Target, a CARD domain-containing protein from Culicinae mosquitoes: MADEVEEVYALLSRHRLTIIRELDQTNLIQILVKNSVINVEDEEQINSEVELEKRCDQLIEVVAKDGFEKFKQFCYAIETECSQLISDLINDKLSQSNEDSKEDTTALITDDYSMENGRTA

Starting binder, a nanobody numbered sequentially along its chain: QVQLQESGGGLVQAGGSLRLSCAASGSIVIFDYQGWYRQAPGKQRELLASISSSGNTNYADSVKDRFTISRDNAKNTVYLQINSLKPEDTAVYYCNSFSIGSSDGFSFYWGQGTQVTVSS

The predicted pose of the binder on its target:
């Protein structure tokens, strides 16, 4: 089990409703193909599903499968067209790292020596 | 190691403007996203604007006509221009920088925050 694949999958799955909305309201799949985030075979597989929920599940699987690098490509590709999704994803990760400490408005000295991935999960 | 320092906050009358700055220092890595958030008393922290390493910007609907994010890579500084300020914009404003690593997961850094107070 690869930690990065599981982490991306979990993050995207928490935002299924937003992804479904973007699939319905934007050219999300075409944007991803244009930017080579997904290939034509992936596009055909996702679009073969009639239900948006199933399209969303296929999309999440394809993006998470290759870990953080694919997820980064996904984020860059959609950042102008699907800005609410980008906002939701970023805010989710920020909330995970700053659980419960947000009532204090003083300086946040959170990381002193490391940028290891375990700090946020 | 990496530290973010906000500046430019203060007391301003409604309709006024401020420019917030967020300077990065220490062992600087290219960030995938940098952004501005705010938190008013009793409310959750909200994302206002973000800018990617490629320069693409995103804004919350509540502020997109009034706020502008920009970045000066030579100075490692991100700016937030906040115009047409309203009393409901009163909050602590935070900058954040965020990296997506191939083996390290998600890493992010917060500034200390700068208070913006808008008087009616």
């Amino acid at each position: 089990m690869a930690d990065e694949v599981e982490e991306v999958y979990a993050l995207l799955s928490r935002h299924r409703l937003t992804i479904i909305r973007e699939l319905d309201q934007t050219n999300l799949i075409q944007i991803l193909v244009k930017n080579s985030v997904i290939n034509v075979e992936d596009e055909e597989q996702i679009n073969s599903e009639v239900e948006l929920e199933k399209r969303c599940d296929q999309l999440i699987e394809v993006v998470a499968k290759d870990g953080f690098e694919k997820f980064k490509q996904f984020c860059y590709a959609i950042e102008t067209e699907c800005s609410q999704l980008i906002s939701d994803l970023i805010n989710d990760k920020l909330s995970q790292s700053n659980e419960d400490s947000k009532e204090d408005t003083t300086a946040l000295i959170t990381d002193d020596y490391s940028m290891e991935n375990g700090r946020t999960a | 190691q990496v530290q973010l320092q906000e500046s430019g906050g203060g007391l301003v009358q409604a309709g006024g403007s401020l420019r917030l700055s967020c300077a990065a220092s220490g062992s600087i890595v290219i960030f995938d996203y940098q952004g501005w958030y705010r938190q008013a008393p009793g409310k959750q922290r909200e994302l206002l604007a973000s800018i990617s390493s490629s320069g693409n910007t995103n804004y919350a609907d509540s502020v997109k006509d009034r706020f502008t994010i920009s970045r000066d890579n030579a100075k490692n500084t991100v700016y937030l221009q906040i115009n047409s300020l309203k009393p409901e914009d009163t909050a602590v404003y935070y900058c954040n920088s965020f990296s997506i690593g191939s083996s390290d997961g998600f890493s992010f850094y917060w500034g200390q925050g700068t208070q913006v107070t808008v008087s009616s």

The site lies mainly on the target's helices. It includes nonpolar F68, F71, I86, I90 and L94, alongside K72, Y76, E79 and K93. The binder meets it with all three CDR loops and some framework residues. Each mutant is compared with the incumbent, the best design so far. All structures and outcomes here are model predictions, untested by experiment.

## Mutant 1: Y33R

In CDR1, Y33 hydrogen-bonds to target E79 and packs against I90. Does Y33R hurt or help predicted binding?

Neither, so the incumbent stays. In a different pose, arginine forms a salt bridge with E79 and lies against Y76, which may offset losing I90.

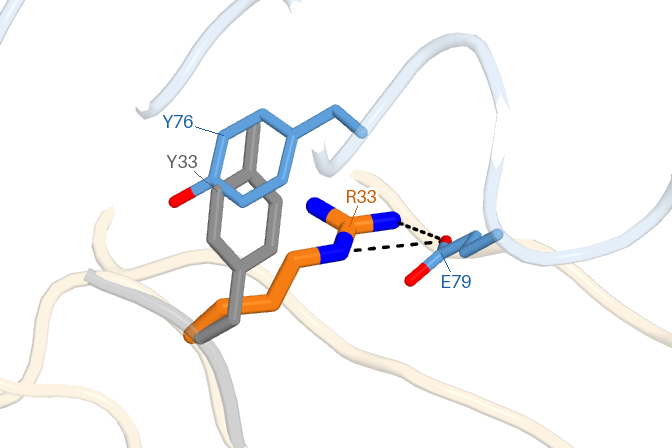
Y33R near target Y76 and E79, with the old binder overlaid on the new pose, the old side chain gray, the new one orange and target residues blue. Throughout, dashed lines are the polar contacts of just the one model drawn; some don't hold up in repeat predictions, and the text doesn't count them.

## Mutant 2: N56V

In CDR2, N56 rests against target E79 and hydrogen-bonds to it. With N56V, does the modelled binder hold on any differently?

Yes, it holds on better, and the swap is kept. Valine retains the packing without the hydrogen bond, which was apparently dispensable. The pose shifts, bringing binder Y33 onto target I86 while contacts with target F68 and N98 drop away.

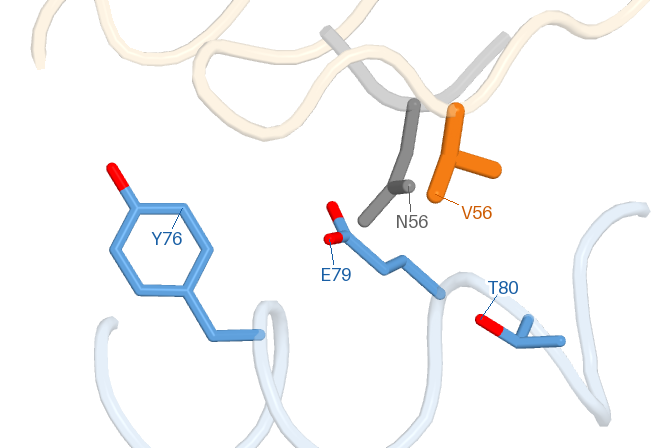
N56V beside target Y76, E79 and T80.

## Mutant 3: I100L

In CDR3, I100 sits against target F71 and K72, with a backbone hydrogen bond to K72. Is the target predicted to be bound less tightly after I100L?

Yes, less tightly, so isoleucine stays. Leucine touches F71, K72 and C75, but the pose moves and the hydrogen bond disappears. Its different branching may fit less well.

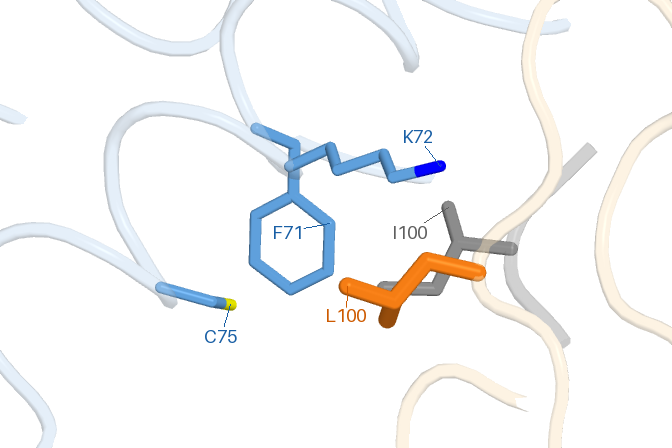
I100L near target F71, K72 and C75, with the old binder overlaid on the new pose.

## Mutant 4: Y33H

Binder Y33 now touches target Y76, I86 and I90 and hydrogen-bonds to E79. Does Y33H send predicted binding up, down or leave it flat?

Far down, and the swap is dropped. No reliable pose emerges. Histidine may be too short to span the nonpolar patch and reach E79.

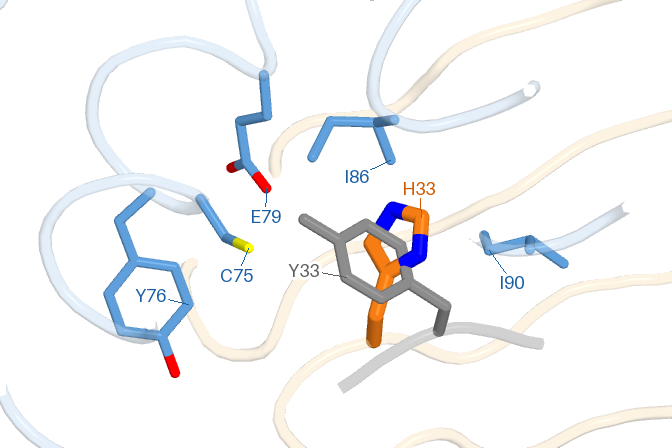
Y33H with target C75, Y76, E79, I86 and I90.

## Mutant 5: I100R

Binder I100 still lies against target F71 and K72. Does I100R hurt or help predicted binding?

It hurts badly, and the incumbent stands. The model cannot place this mutant with confidence. A long, positive side chain probably suits neither the ring of F71 nor the like charge of K72.

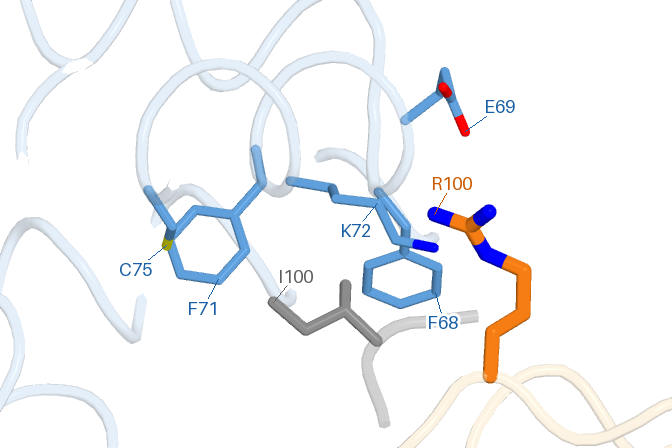
I100R overlaid on the earlier pose, near target F68, F71, K72 and C75.

## Mutant 6: Y33N

Binder Y33 links target E79 with Y76, I86 and I90. With Y33N, does the modelled grip change?

Yes, it weakens greatly, leaving no trustworthy pose, so tyrosine stays. Asparagine is short, like histidine, whereas the longer arginine was tolerated in the starting design. Reach seems to matter here.

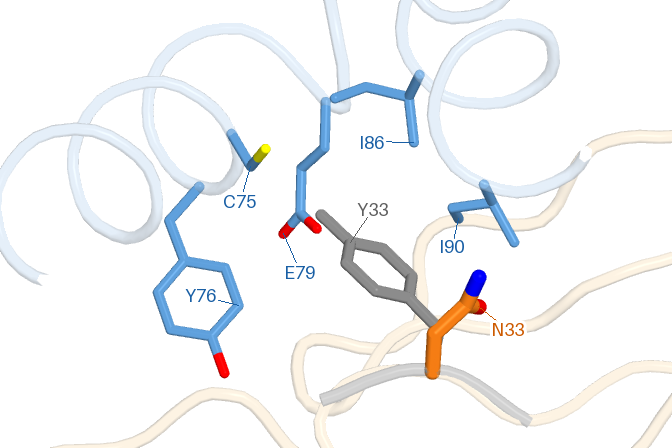
Y33N overlaid on the earlier pose, near target Y76, E79, I86 and I90.

## Mutant 7: F108A

In CDR3, F108 lies across target K93, L94 and S97. Is binding expected to be looser after F108A?

No, tighter, and this mutant becomes the incumbent. Alanine only grazes L94, but the binder resettles: its Y37 and N58 hydrogen-bond to target N91 and S87 respectively, and its F98 reaches L94. The ring may have obstructed this seating.

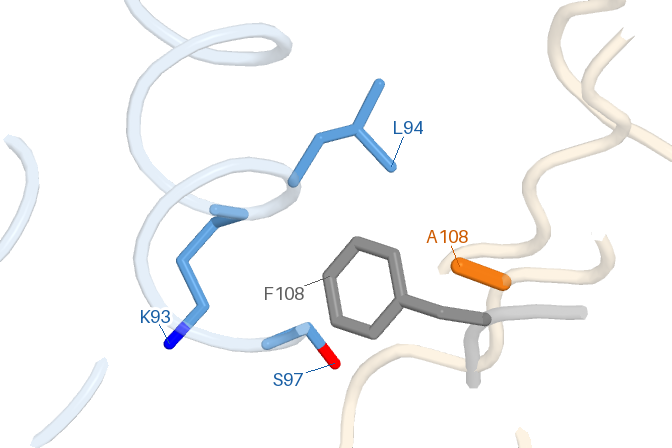
F108A beside target K93, L94 and S97.

## Mutant 8: I100L

In the new incumbent, I100 keeps its contact with target F71 and its packing and backbone bond with K72. Is predicted binding up, down or flat with I100L?

Down, so the swap is discarded. Leucine touches K72 and C75 but loses F71 and the hydrogen bond, again suggesting a poorer shape.

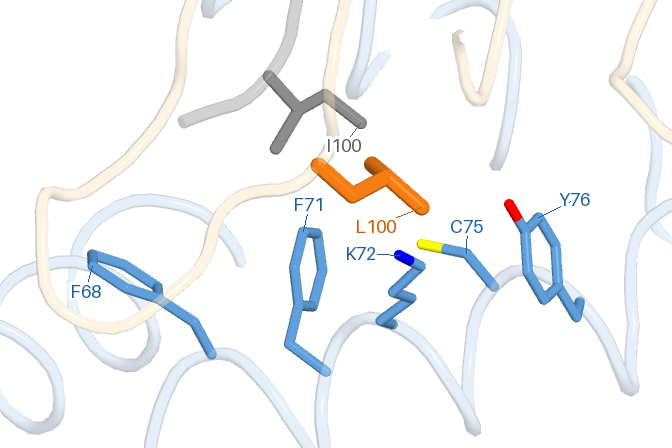
I100L among target F68, F71, K72, C75 and Y76.

## Mutant 9: S53T

In CDR2, S53 hydrogen-bonds to target Y76. Does S53T hurt or help predicted binding?

Neither, and serine is retained. In a shifted pose, threonine packs against Y76 instead of bonding to it, apparently an even trade.

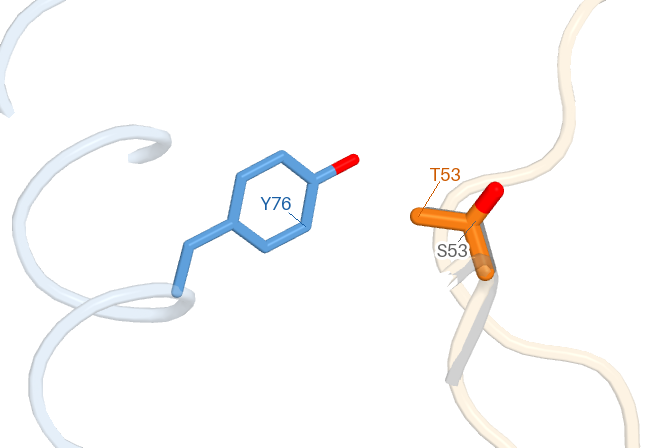
S53T beside target Y76.

## Mutant 10: I100Y

Binder I100 nestles against target F71 and K72. With I100Y, does the modelled binder hold on any differently?

Yes, far more weakly, so the incumbent remains. Tyrosine leaves F71 and spreads over K72, C75, Y76, I86 and I90. Binder D32 loses its salt bridge to K72, and binder Y33 loses its Y76 packing and E79 bond. The large ring probably crowds CDR1.

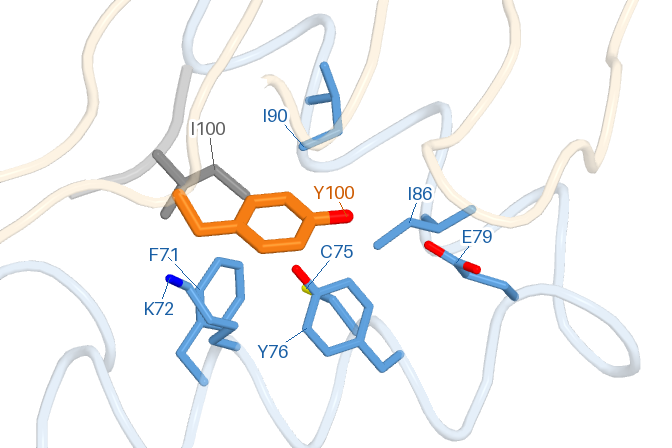
I100Y among target F71, K72, C75, Y76, E79, I86 and I90.

## Mutant 11: S54R

In CDR2, S54 hydrogen-bonds to target E79. Is the target predicted to be held less tightly after S54R?

No, more tightly, and the swap carries forward. Arginine forms a salt bridge with E79, lies against Y76 and hydrogen-bonds to its backbone. Its charge and length likely explain the gain. As the pose shifts, binder N58 trades target S87 for the E79 backbone, and binder F98 leaves L94.

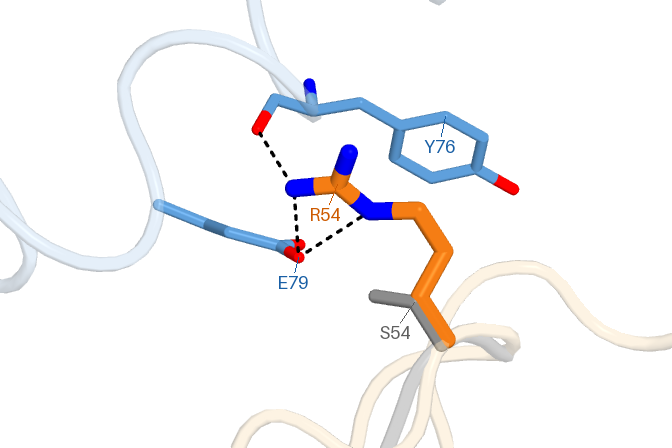
S54R beside target Y76 and E79.

## Mutant 12: I100L

Binder I100 now touches target F71, K72 and C75, keeping its backbone bond to K72. Does I100L move predicted binding up, down or not at all?

Down, and isoleucine stays. Leucine keeps all these contacts, so they do not explain the drop. A subtle misfit may spread outward, since binder Y33 loses target C75 and binder N58 loses its bond to E79.

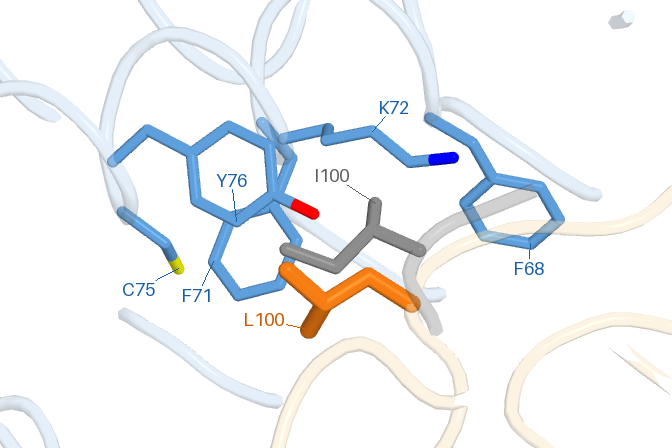
I100L with target F68, F71, K72, C75 and Y76.

## Mutant 13: G105Y

In CDR3, G105 just brushes target F68. Does G105Y hurt or help predicted binding?

It hurts greatly and is dropped. Tyrosine packs against target L11, F68 and F71 and hydrogen-bonds to R14, D92 and Q96. However, the shifted pose brings binder D104 near the like-charged target E7 and breaks contacts with target Y76, N91 and L94. Those costs probably outweigh the gains.

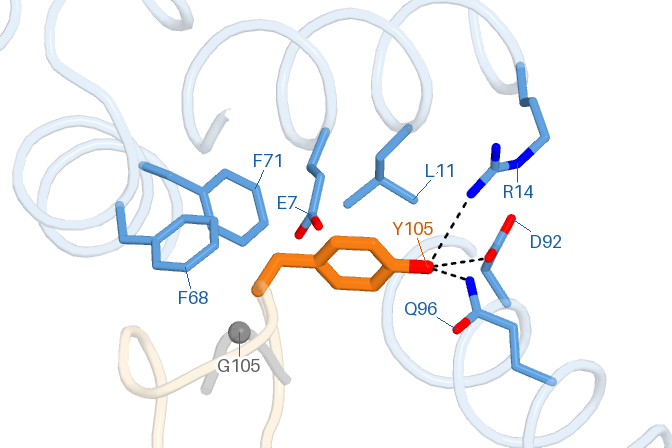
G105Y among target E7, L11, R14, F68, F71, D92 and Q96.

## Mutant 14: S52H

In CDR2, S52 hydrogen-bonds to target E79. With S52H, does the modelled grip change?

Yes, it becomes much weaker, so serine remains. Histidine scarcely meets E79, while binder Y33 loses target I86 and binder N58 loses target S83. The ring is probably too bulky here.

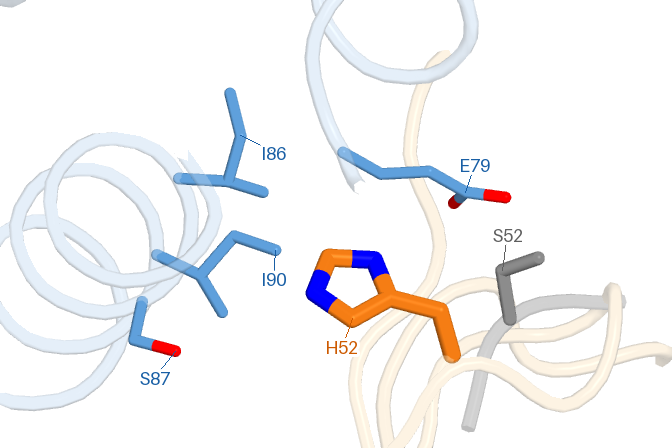
S52H near target E79, I86, S87 and I90.

## Mutant 15: F98V

In CDR3, F98 rests on target I90 and K93. Is binding expected to be looser after F98V?

No, tighter, and the swap is kept. Valine touches I90 and L94. Binder F106 gains a backbone hydrogen bond to K93, and binder A108 packs against that lysine, although binder N58 loses its E79 and S83 contacts. The smaller side chain likely lets CDR3 settle closer.

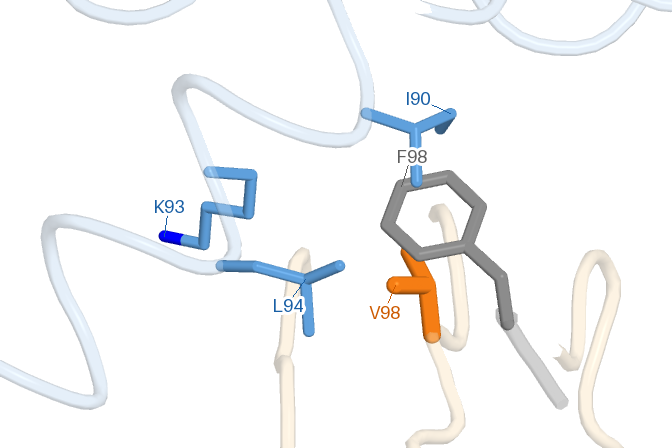
F98V beside target I90, K93 and L94.

## What this target wants

The best design carries S54R, N56V, F98V and F108A. It is predicted to bind far better than the start, with a confidently modelled interface.

Final sequence: QVQLQESGGGLVQAGGSLRLSCAASGSIVIFDYQGWYRQAPGKQRELLASISSRGVTNYADSVKDRFTISRDNAKNTVYLQINSLKPEDTAVYYCNSVSIGSSDGFSAYWGQGTQVTVSS

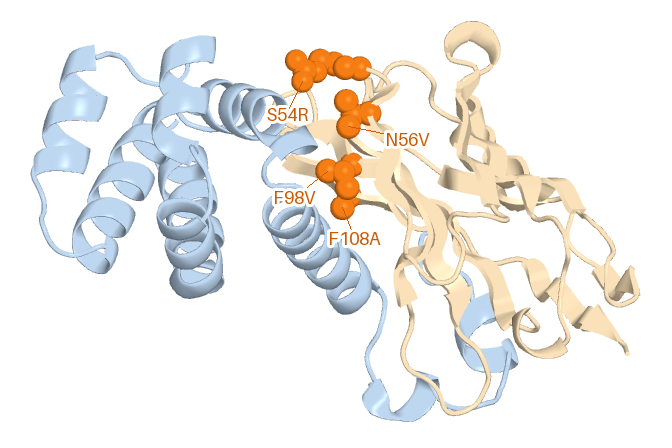
The final complex, with the target pale blue, the binder pale orange and the changed side chains as orange spheres.

Around target Y76 and E79, the predictions favor long side chains that both pack and bond: tyrosine at binder position 33 and arginine at 54. They also favor a small serine at 52 and a nonpolar valine at 56, while 53 accepts serine or threonine.

Against target F71 and K72, they favor isoleucine at binder position 100. Binder D32 pairs with K72 and binder F106 covers F68 and F71, though neither was varied. Along target I90, K93 and L94, the predictions prefer compact nonpolar residues, valine at 98 and alanine at 108, with framework Y37 and W110 also meeting L94.

They argue against short polar residues at binder position 33, leucine, arginine or tyrosine at 100, and bulky rings at 52 or 105. In these models, new contacts can be a poor bargain when they disturb the seating of the other loops.